The starting design is an 89-residue minibinder modelled against a zinc finger CGNR domain-containing protein from Actinomycetes. All structures and binding effects described here are computed rather than measured.

Target sequence: MFTFLSGSPCLDLTTTLQVRHQNSARELLATPADVTRWLEQAGLGAGIAVDTEGLRRIIALREVVNRLCRGTGRAEDRAALNAAAASPPLIPQWTGDTVEFRGDLRQALSTLARDAITLLADRKSGRIRECDHPDCSRLFLDSSRSGRRRWCGMSSCGTKAKSADYRRRNSDRARRTGDDLRPE

Starting design: GPPLTPEQRADLEEELEDAFAYLQELQEELAIAQQNYANAVRAFREGGPFPLYELNQMKVYRRVMRELRREIREVEARIREIRALLARN

Here is the predicted structure of the unmutated complex.
């Protein structure tokens, strides 16, 4: 299942490789059809045709964005990002009722690359964060005023993982006392 | 009920401390979700480049806030229970 909790489309793209730093890393963009669905769910156009080369290209861009946002960019990554962004972006279309986006995969990749460039322009503010959950590794944009967001917003990483820990400690304490003490 | 043993009192006091720490984490996460929701509303209202993305963000963070508020209520209820138990002695 795709998620869109990072705060920007280009960072959401990086979350399509789940648990990225582990042997159990899972690729959610396994087929060209997965990319078409991701682009639609991201609001970047419906029915964009993707072939095997297109799948390779979005994965390559995803990894460029991931590295640059983490500060681990390779020598060629800036040029790759700029090359993707140089193509025309997706074109908004007014339907009379709403907005749709027109374009092909190259235009969708340009749109994502431009989102990444905008995000990187403010990188020194430290607002691009990695989730503190040890198994997660998701990037997110911390737009809080405090600058203290620690979690990617996934229920399995943030509050739900904390809830399980909290409840486990309570269960362990109750077992040691032999009773569940409650007011009458 | 019977008076608390020293061990039972110590365990409840430890749980109370854990509950307050957890509540603080939940409240911080709620504040972040509220900000993300407001940012999505602002971006949509101002005509940013990703209107459909921002509409989805509003739905996502509304659900996150609802879930966090529920968990906060549960933790607050447990804190009240622990305080009542500690006060019986």
């Amino acid at each position: 299942m795709f998620t869109f909790l990072s705060g920007s489309p280009c960072l959401d793209l990086t979350t399509t490789l789940q648990v990225r730093h582990q042997n159990s890393a899972r690729e959610l963009l396994a087929t060209p059809a997965d990319v078409t669905r991701w682009l639609e769910q991201a609001g970047l156009g419906a029915g964009i045709a993707v072939d095997t080369e297109g799948l390779r290209r979005i994965i390559a861009l995803r990894e460029v964005v991931n590295r640059l946002c983490r500060g681990t960019g390779r020598a060629e990554d800036r040029a790759a990002l700029n090359a993707a962004a140089a193509s025309p972006p997706l074109i908004p279309q007014w339907t009379g009722d709403t907005v749709e986006f027109r374009g092909d995969l190259r235009q969708a990749l340009s749109t994502l690359a431009r989102d990444a460039i905008t995000l990187l322009a403010d990188r020194k503010s430290g607002r691009i964060r990695e989730c503190d959950h040890p198994d997660c590794s998701r990037l997110f944009l911390d737009s809080s005023r405090s600058g203290r967001r620690r979690w990617c917003g996934m229920s399995s990483c943030g509050t739900k993982a904390k809830s399980a820990d909290y409840r486990r400690r309570n269960s362990d304490r109750a077992r040691r006392t032999g009773d569940d003490l409650r007011p009458e | 009920g019977p008076p608390l043993t020293p061990e039972q009192r110590a365990d409840l006091e430890e749980e109370l401390e854990d509950a307050f720490a957890y509540l603080q984490e939940l409240q911080e996460e709620l504040a972040i979700a509220q900000q993300n929701y407001a940012n999505a509303v602002r971006a949509f209202r101002e005509g940013g480049p990703f209107p459909l993305y921002e509409l989805n963000q509003m739905k996502v963070y509304r659900r996150v806030m609802r879930e966090l508020r529920r968990e906060i209520r549960e933790v607050e209820a447990r804190i009240r229970e622990i305080r009542a138990l500690l006060a019986r002695n």

The binder lays two helices along the target. On helix 1, D11, E14 and D18 pair with a basic patch formed by target R169, R173 and R176, while Y22 rests against target K162, S163 and Y166. Binder F50, in the connecting loop, sits among target P9, L44, T111 and D115. On helix 2, Y53 hydrogen-bonds to target D12 and Q57 to the backbone of target F4, while E71 and E74 pair with target R167.

The first candidate, P51->A/Q57->D, is predicted to bind less well than the starting design. Originally, binder P51 touches target F101 and binder Q57 bonds to the target backbone. The candidate cannot be placed reliably, so its contacts are unknown, though the shorter, charged aspartate may be unable to make glutamine's bond.

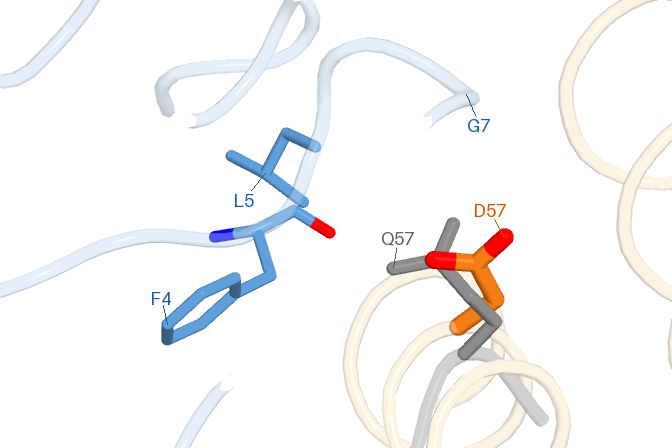
Binder Q57->D, laid onto the earlier pose near target F4, L5 and G7, with the old side chain gray, the new one orange and target residues blue. In every panel, a dashed line is a polar contact in that particular model; a bond that most other predictions lack is treated as absent in the text.

The computed effect of Q57->I/R78->W is to lower affinity, again without a dependable pose. Binder R78 only grazes target Y166, so it has little contact to lose. Isoleucine has no polar group to replace the bond from binder Q57, which is a plausible cause.

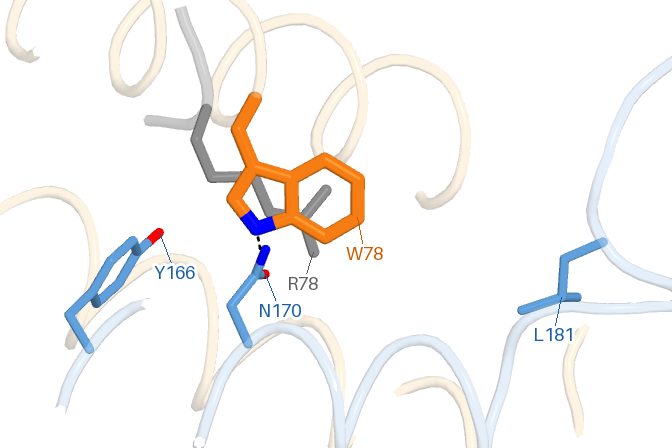
Binder R78->W near target Y166, N170 and L181.

With D11->L/I32->Y, the target is expected to be held far more tightly, and this candidate becomes the current lead. Binder Y32 keeps isoleucine's contacts with target S144 and R149, adds target S143, and hydrogen-bonds to the backbone of target L141. Nearby, binder E29 gains a salt bridge to target R149. Binder L11 still touches target R176, though without aspartate's salt bridge. Tyrosine's broad ring and polar tip seem suited to this target loop, but either substitution could contribute.

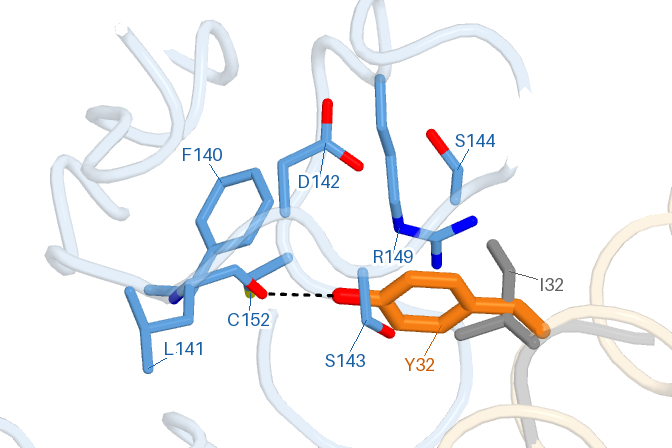
Binder I32->Y among target L141, S143, S144, R149 and their neighbours.

Taken as a pair, E25->S/F50->N appears to disfavor binding in the model. Binder S25 gives up only a marginal contact with target K162. Binder N50, however, merely skims target P9, L44, T111 and D115, where phenylalanine sits snugly. Lost hydrophobic packing is the likelier explanation.

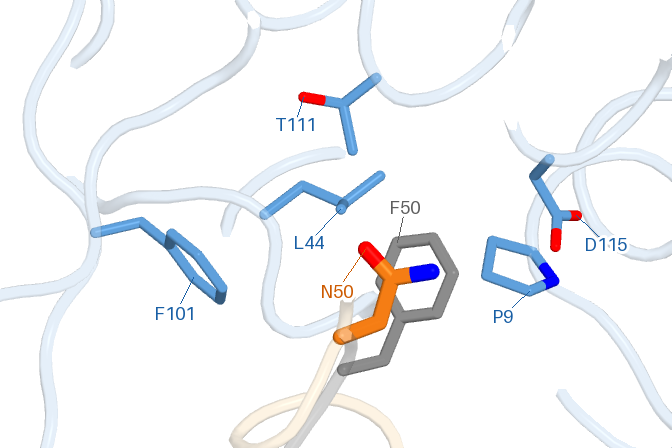
Binder F50->N beside target P9, L44, F101, T111 and D115.

The E29->K/Q35->E variant is predicted to bind less strongly. Reversing the charge at binder position 29 removes the salt bridge to target R149, and the lysine instead bonds to target S155, C157 and T159. Binder E35 bonds to the backbone of target R145 in place of S143. The pose shifts and binder E14 loses target R173, so the new bonds apparently fail to repay the disruption.

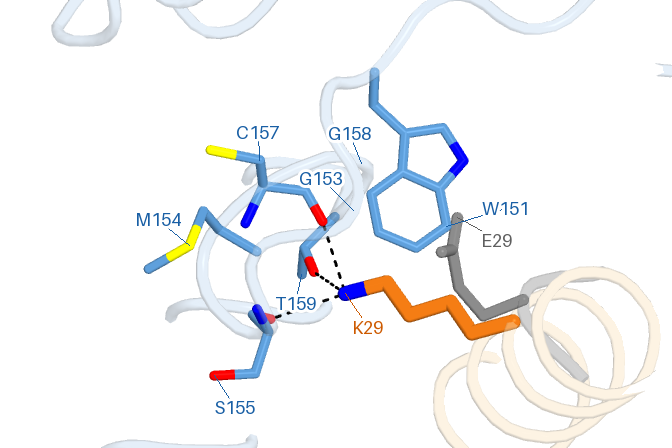
Binder E29->K near target W151, M154, S155, C157 and T159.

Modelling indicates that P51->M/Y61->W strengthens the interface, and both substitutions join the current lead. Binder W61 stays against target L5 but loses tyrosine's backbone hydrogen bond. Binder M51 makes no lasting contact here, whereas proline touches target V99 and F101. Binder Y53 gains a contact with target A42. The larger ring at binder position 61 may cover the target leucine better, but the contacts do not clearly explain the gain.

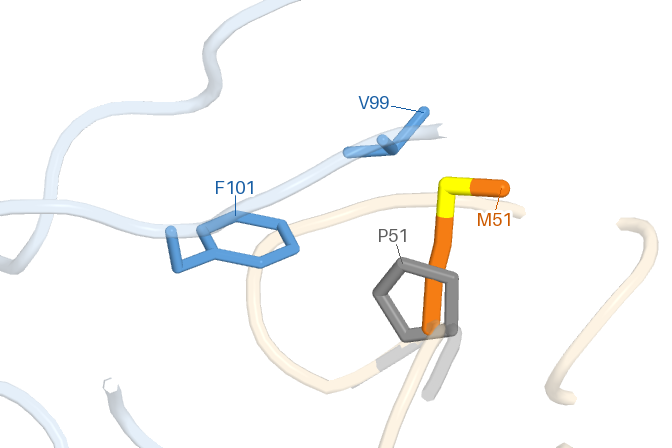
Binder P51->M beside target V99 and F101.

In predicted binding, Q35->R/L85->W leaves the binder on par with the current lead, which is kept. Binder R35 bonds to the backbone of target S143 and lies along target S144 and R145, while binder W85 covers target L181, R182 and P183. Both replace glancing contacts, so added contact does not necessarily improve a design.

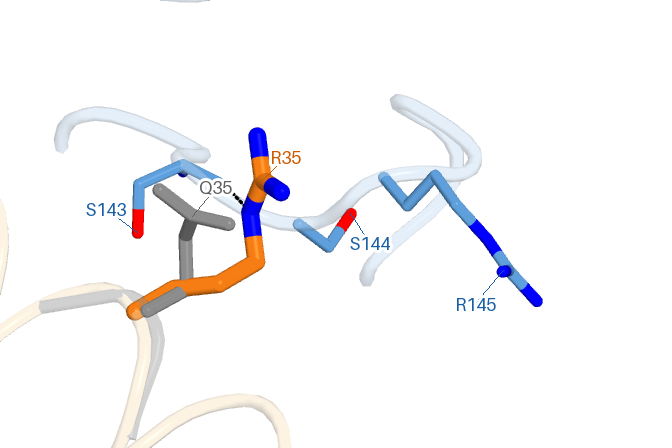
Binder Q35->R alongside target S143, S144 and R145.

Introducing Q8->E/Q57->R lowers the computed affinity. Binder E8 still touches target L181 but lacks glutamine's hydrogen bond to target D179. Binder R57 rests on target G7 instead of bonding to target F4, and the neighbouring binder N56 and W61 lose their contacts with target Q41 and L5. Either site could account for the decline.

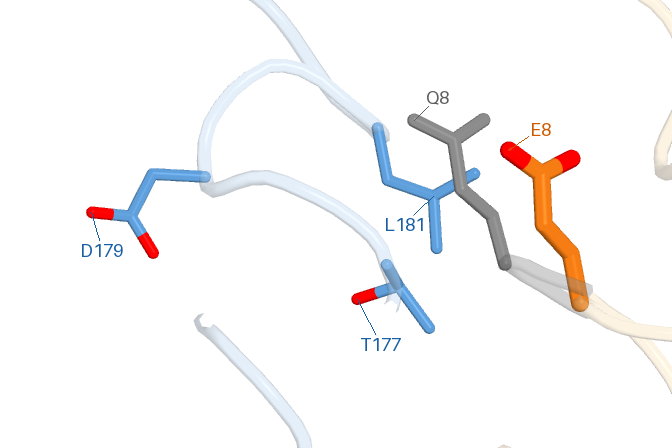
Binder Q8->E near target T177, D179 and L181.

Should L12->F/E71->L be adopted, the target is expected to be held about as tightly, so the current lead stands. Binder F12 loses leucine's contact with target L181. Binder L71 forfeits a hydrogen bond to target S163 and a salt bridge to target R167. These interactions seem dispensable, perhaps because binder E74 can also pair with that arginine.

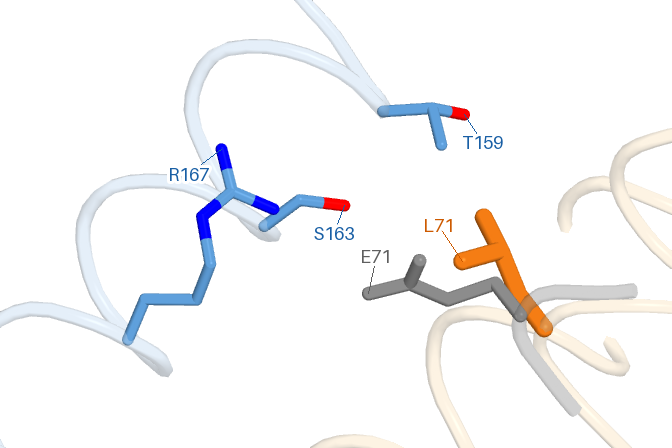
Binder E71->L near target T159, S163 and R167.

Taken together, F50->L/L52->M appears to favor binding in the model and is carried forward. Binder L50 retains target P9 and D115 but no longer reaches target L44 and T111. Binder M52 keeps target G43 and loses target F101. These reduced contacts do not explain the improvement, although leucine, unlike the earlier asparagine, keeps binder position 50 hydrophobic.

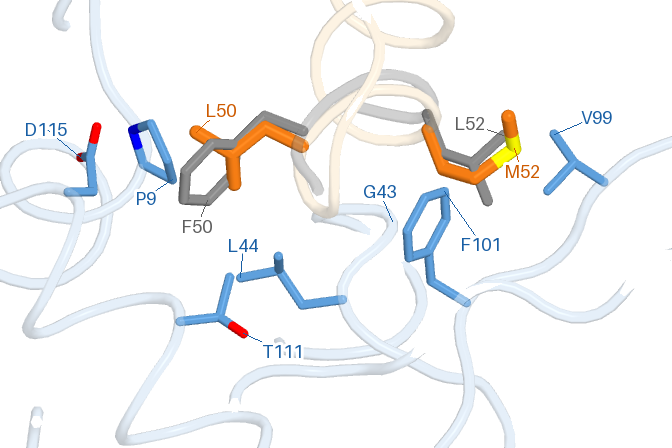
Binder F50->L/L52->M among target P9, G43, L44, F101, T111 and D115.

The M52->F/L68->V variant is predicted to bind about as strongly as the current lead and is not kept. Binder F52 extends from target G43 onto the nonpolar target residues V99 and F101, while the shorter binder V68 loses touch with target T159. A gain and a loss may cancel, or neither may matter much.

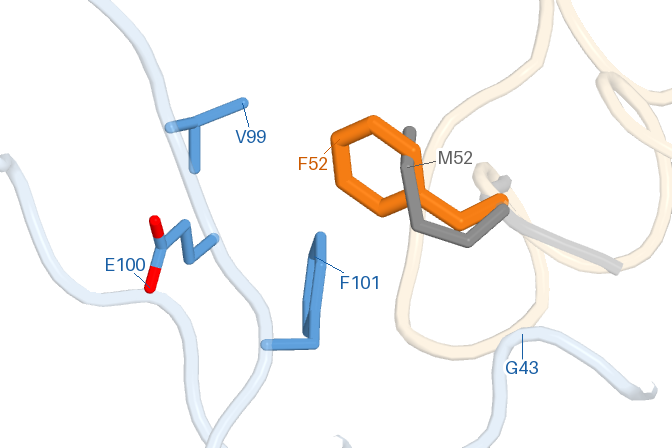
Binder M52->F beside target G43, V99, E100 and F101.

According to the model, E29->L/N36->L weakens the interface. Binder L29 touches target K162 instead of pairing with target R149, and binder L36 cannot make asparagine's hydrogen bond to target S143. Between them, binder Y32 loses its packing against target S143 and S144. This target loop seems to prefer matched polar partners around the tyrosine.

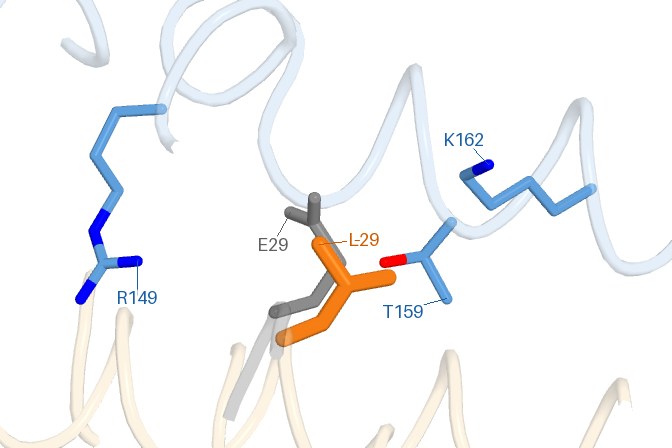
Binder E29->L near target R149, T159 and K162.

In terms of predicted binding, L50->Q/M51->Y makes the binder far inferior to the current lead. Binder Q50 keeps leucine's neighbours and adds a hydrogen bond to target D115. Binder M51 touches target V99 and F101 in the current lead, but the tyrosine keeps only the valine contact, and binder P49 loses target F101 and T111. The new bond may not offset the cost of removing an amide from water and loosening the binder loop.

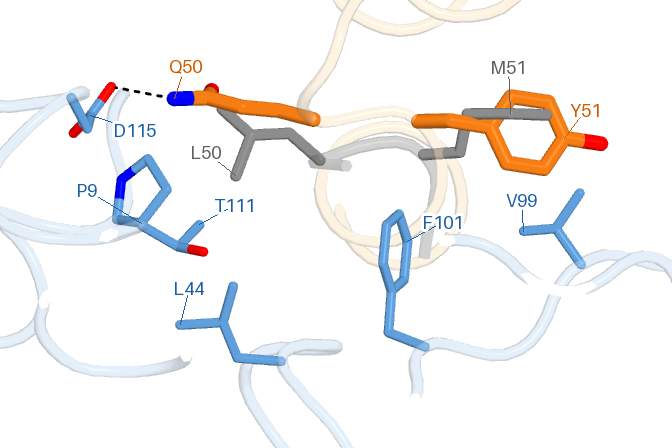
Binder L50->Q/M51->Y among target P9, V99, F101, T111 and D115.

Making D18->H/E25->A leaves the computed affinity about unchanged, and the current lead is retained. Binder H18 gives up aspartate's salt bridges to target R169 and R173 and its contact with target Y166, while binder position 25 remains peripheral. The contacts would suggest a loss, but surface salt bridges often contribute little because water competes for the charges.

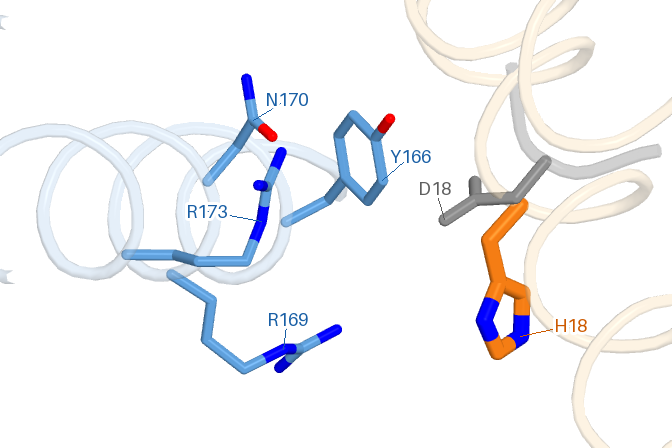
Binder D18->H near target Y166, R169, N170 and R173.

With Y22->W/Y53->L, the target is expected to be held far more weakly. Binder W22 reaches target M154 but drops the hydrogen bond to the backbone of target S163. Binder L53 touches target P9 and T111, leaving target S8, D12 and A42. Each tyrosine combines packing with a hydrogen bond, and replacements that offer only packing appear insufficient at one or both sites.

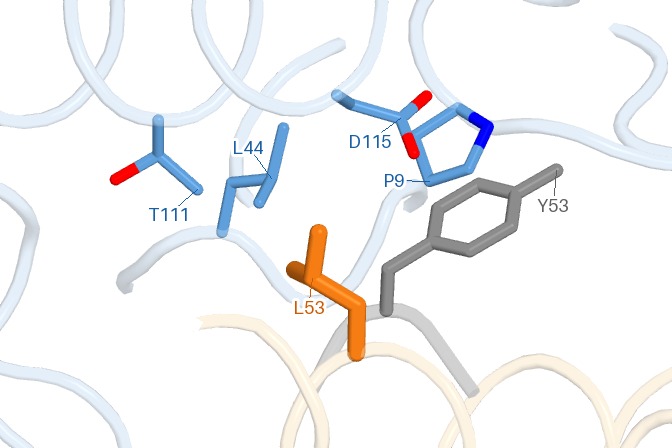
Binder Y53->L near target P9, L44, T111 and D115, with the old binder laid onto the new pose.

As a pair, L50->G/E74->K appears to disfavor binding strongly in the model. Glycine leaves no side chain to meet target P9 and D115, and lysine removes the salt bridge to target R167. Glycine may also make the binder loop more flexible, but the effects of the substitutions cannot be separated.

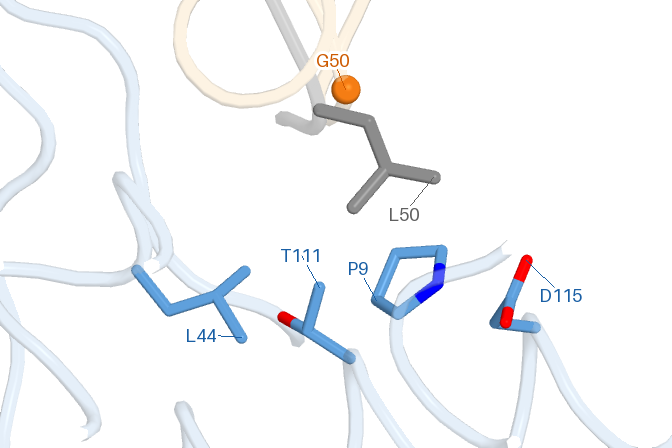
Binder L50->G beside target P9, L44, T111 and D115.

The Y22->Q/Q57->E variant is predicted to bind far less strongly, and its placement is too uncertain to assign contacts. Binder Q22 lacks the ring that rests on target K162 and Y166. Binder E57 keeps glutamine's shape but cannot donate a side-chain hydrogen bond, which the backbone of target F4 may require.

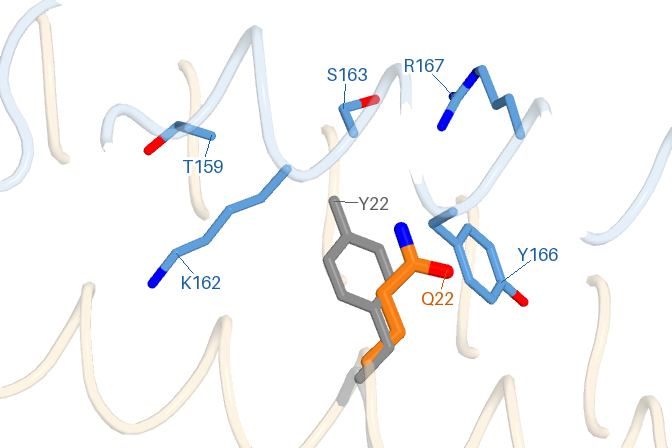
Binder Y22->Q, laid onto the earlier pose near target K162, S163 and Y166.

The model indicates that L50->H/Y53->E greatly weakens the interface, and it finds no reliable arrangement for the complex. Histidine puts a polar ring where leucine meets target P9. Glutamate would bring a negative charge toward target D12, where tyrosine forms a hydrogen bond, so repulsion is a plausible contributor.

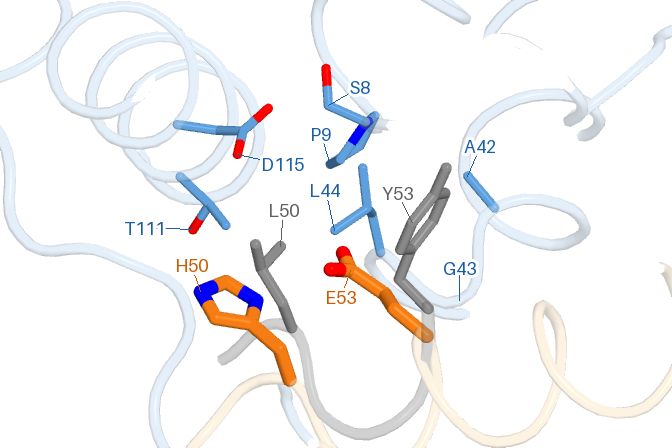
Binder L50->H/Y53->E, laid onto the earlier pose near target S8, P9, A42, T111 and D115.

The best design overall carries D11->L/I32->Y/F50->L/P51->M/L52->M/Y61->W. It is predicted to bind far better than the starting design, and its interface is modelled with confidence.

Final design: GPPLTPEQRALLEEELEDAFAYLQELQEELAYAQQNYANAVRAFREGGPLMMYELNQMKVWRRVMRELRREIREVEARIREIRALLARN

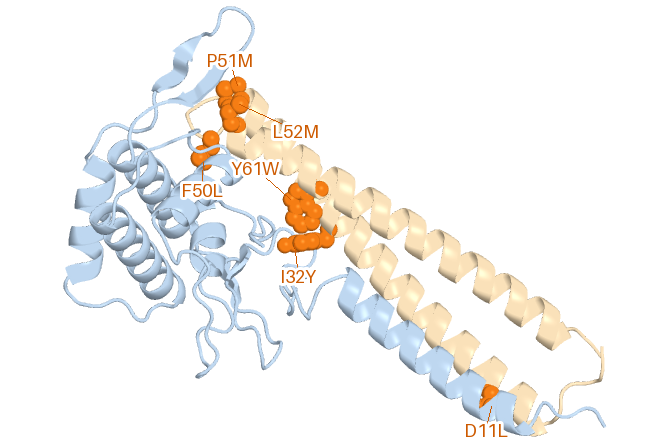
The whole final complex, with the target pale blue, the binder pale orange and the side chains that differ from the start as orange spheres.

Because every candidate pairs substitutions, preferences at single positions are inferences. The predictions favor a binder anchored by its loop and the start of helix 2, with hydrophobic leucine at 50 against target P9, tyrosine at 53 bonding to target D12, and glutamine at 57 bonding to the target backbone. Methionines at binder positions 51 and 52 and tryptophan at 61 accompany gains. On helix 1, the predictions favor leucine at 11, tyrosines at 22 and 32 that both pack and hydrogen-bond, glutamate at 29 opposite target R149, and asparagine at 36 beside target S143. The salt bridges from binder D18 and E71 seem more negotiable. The binder changes to avoid, on these predictions, are a polar residue or glycine at 50, loss of the acid at 29, and replacement of Y22, Y53 or Q57.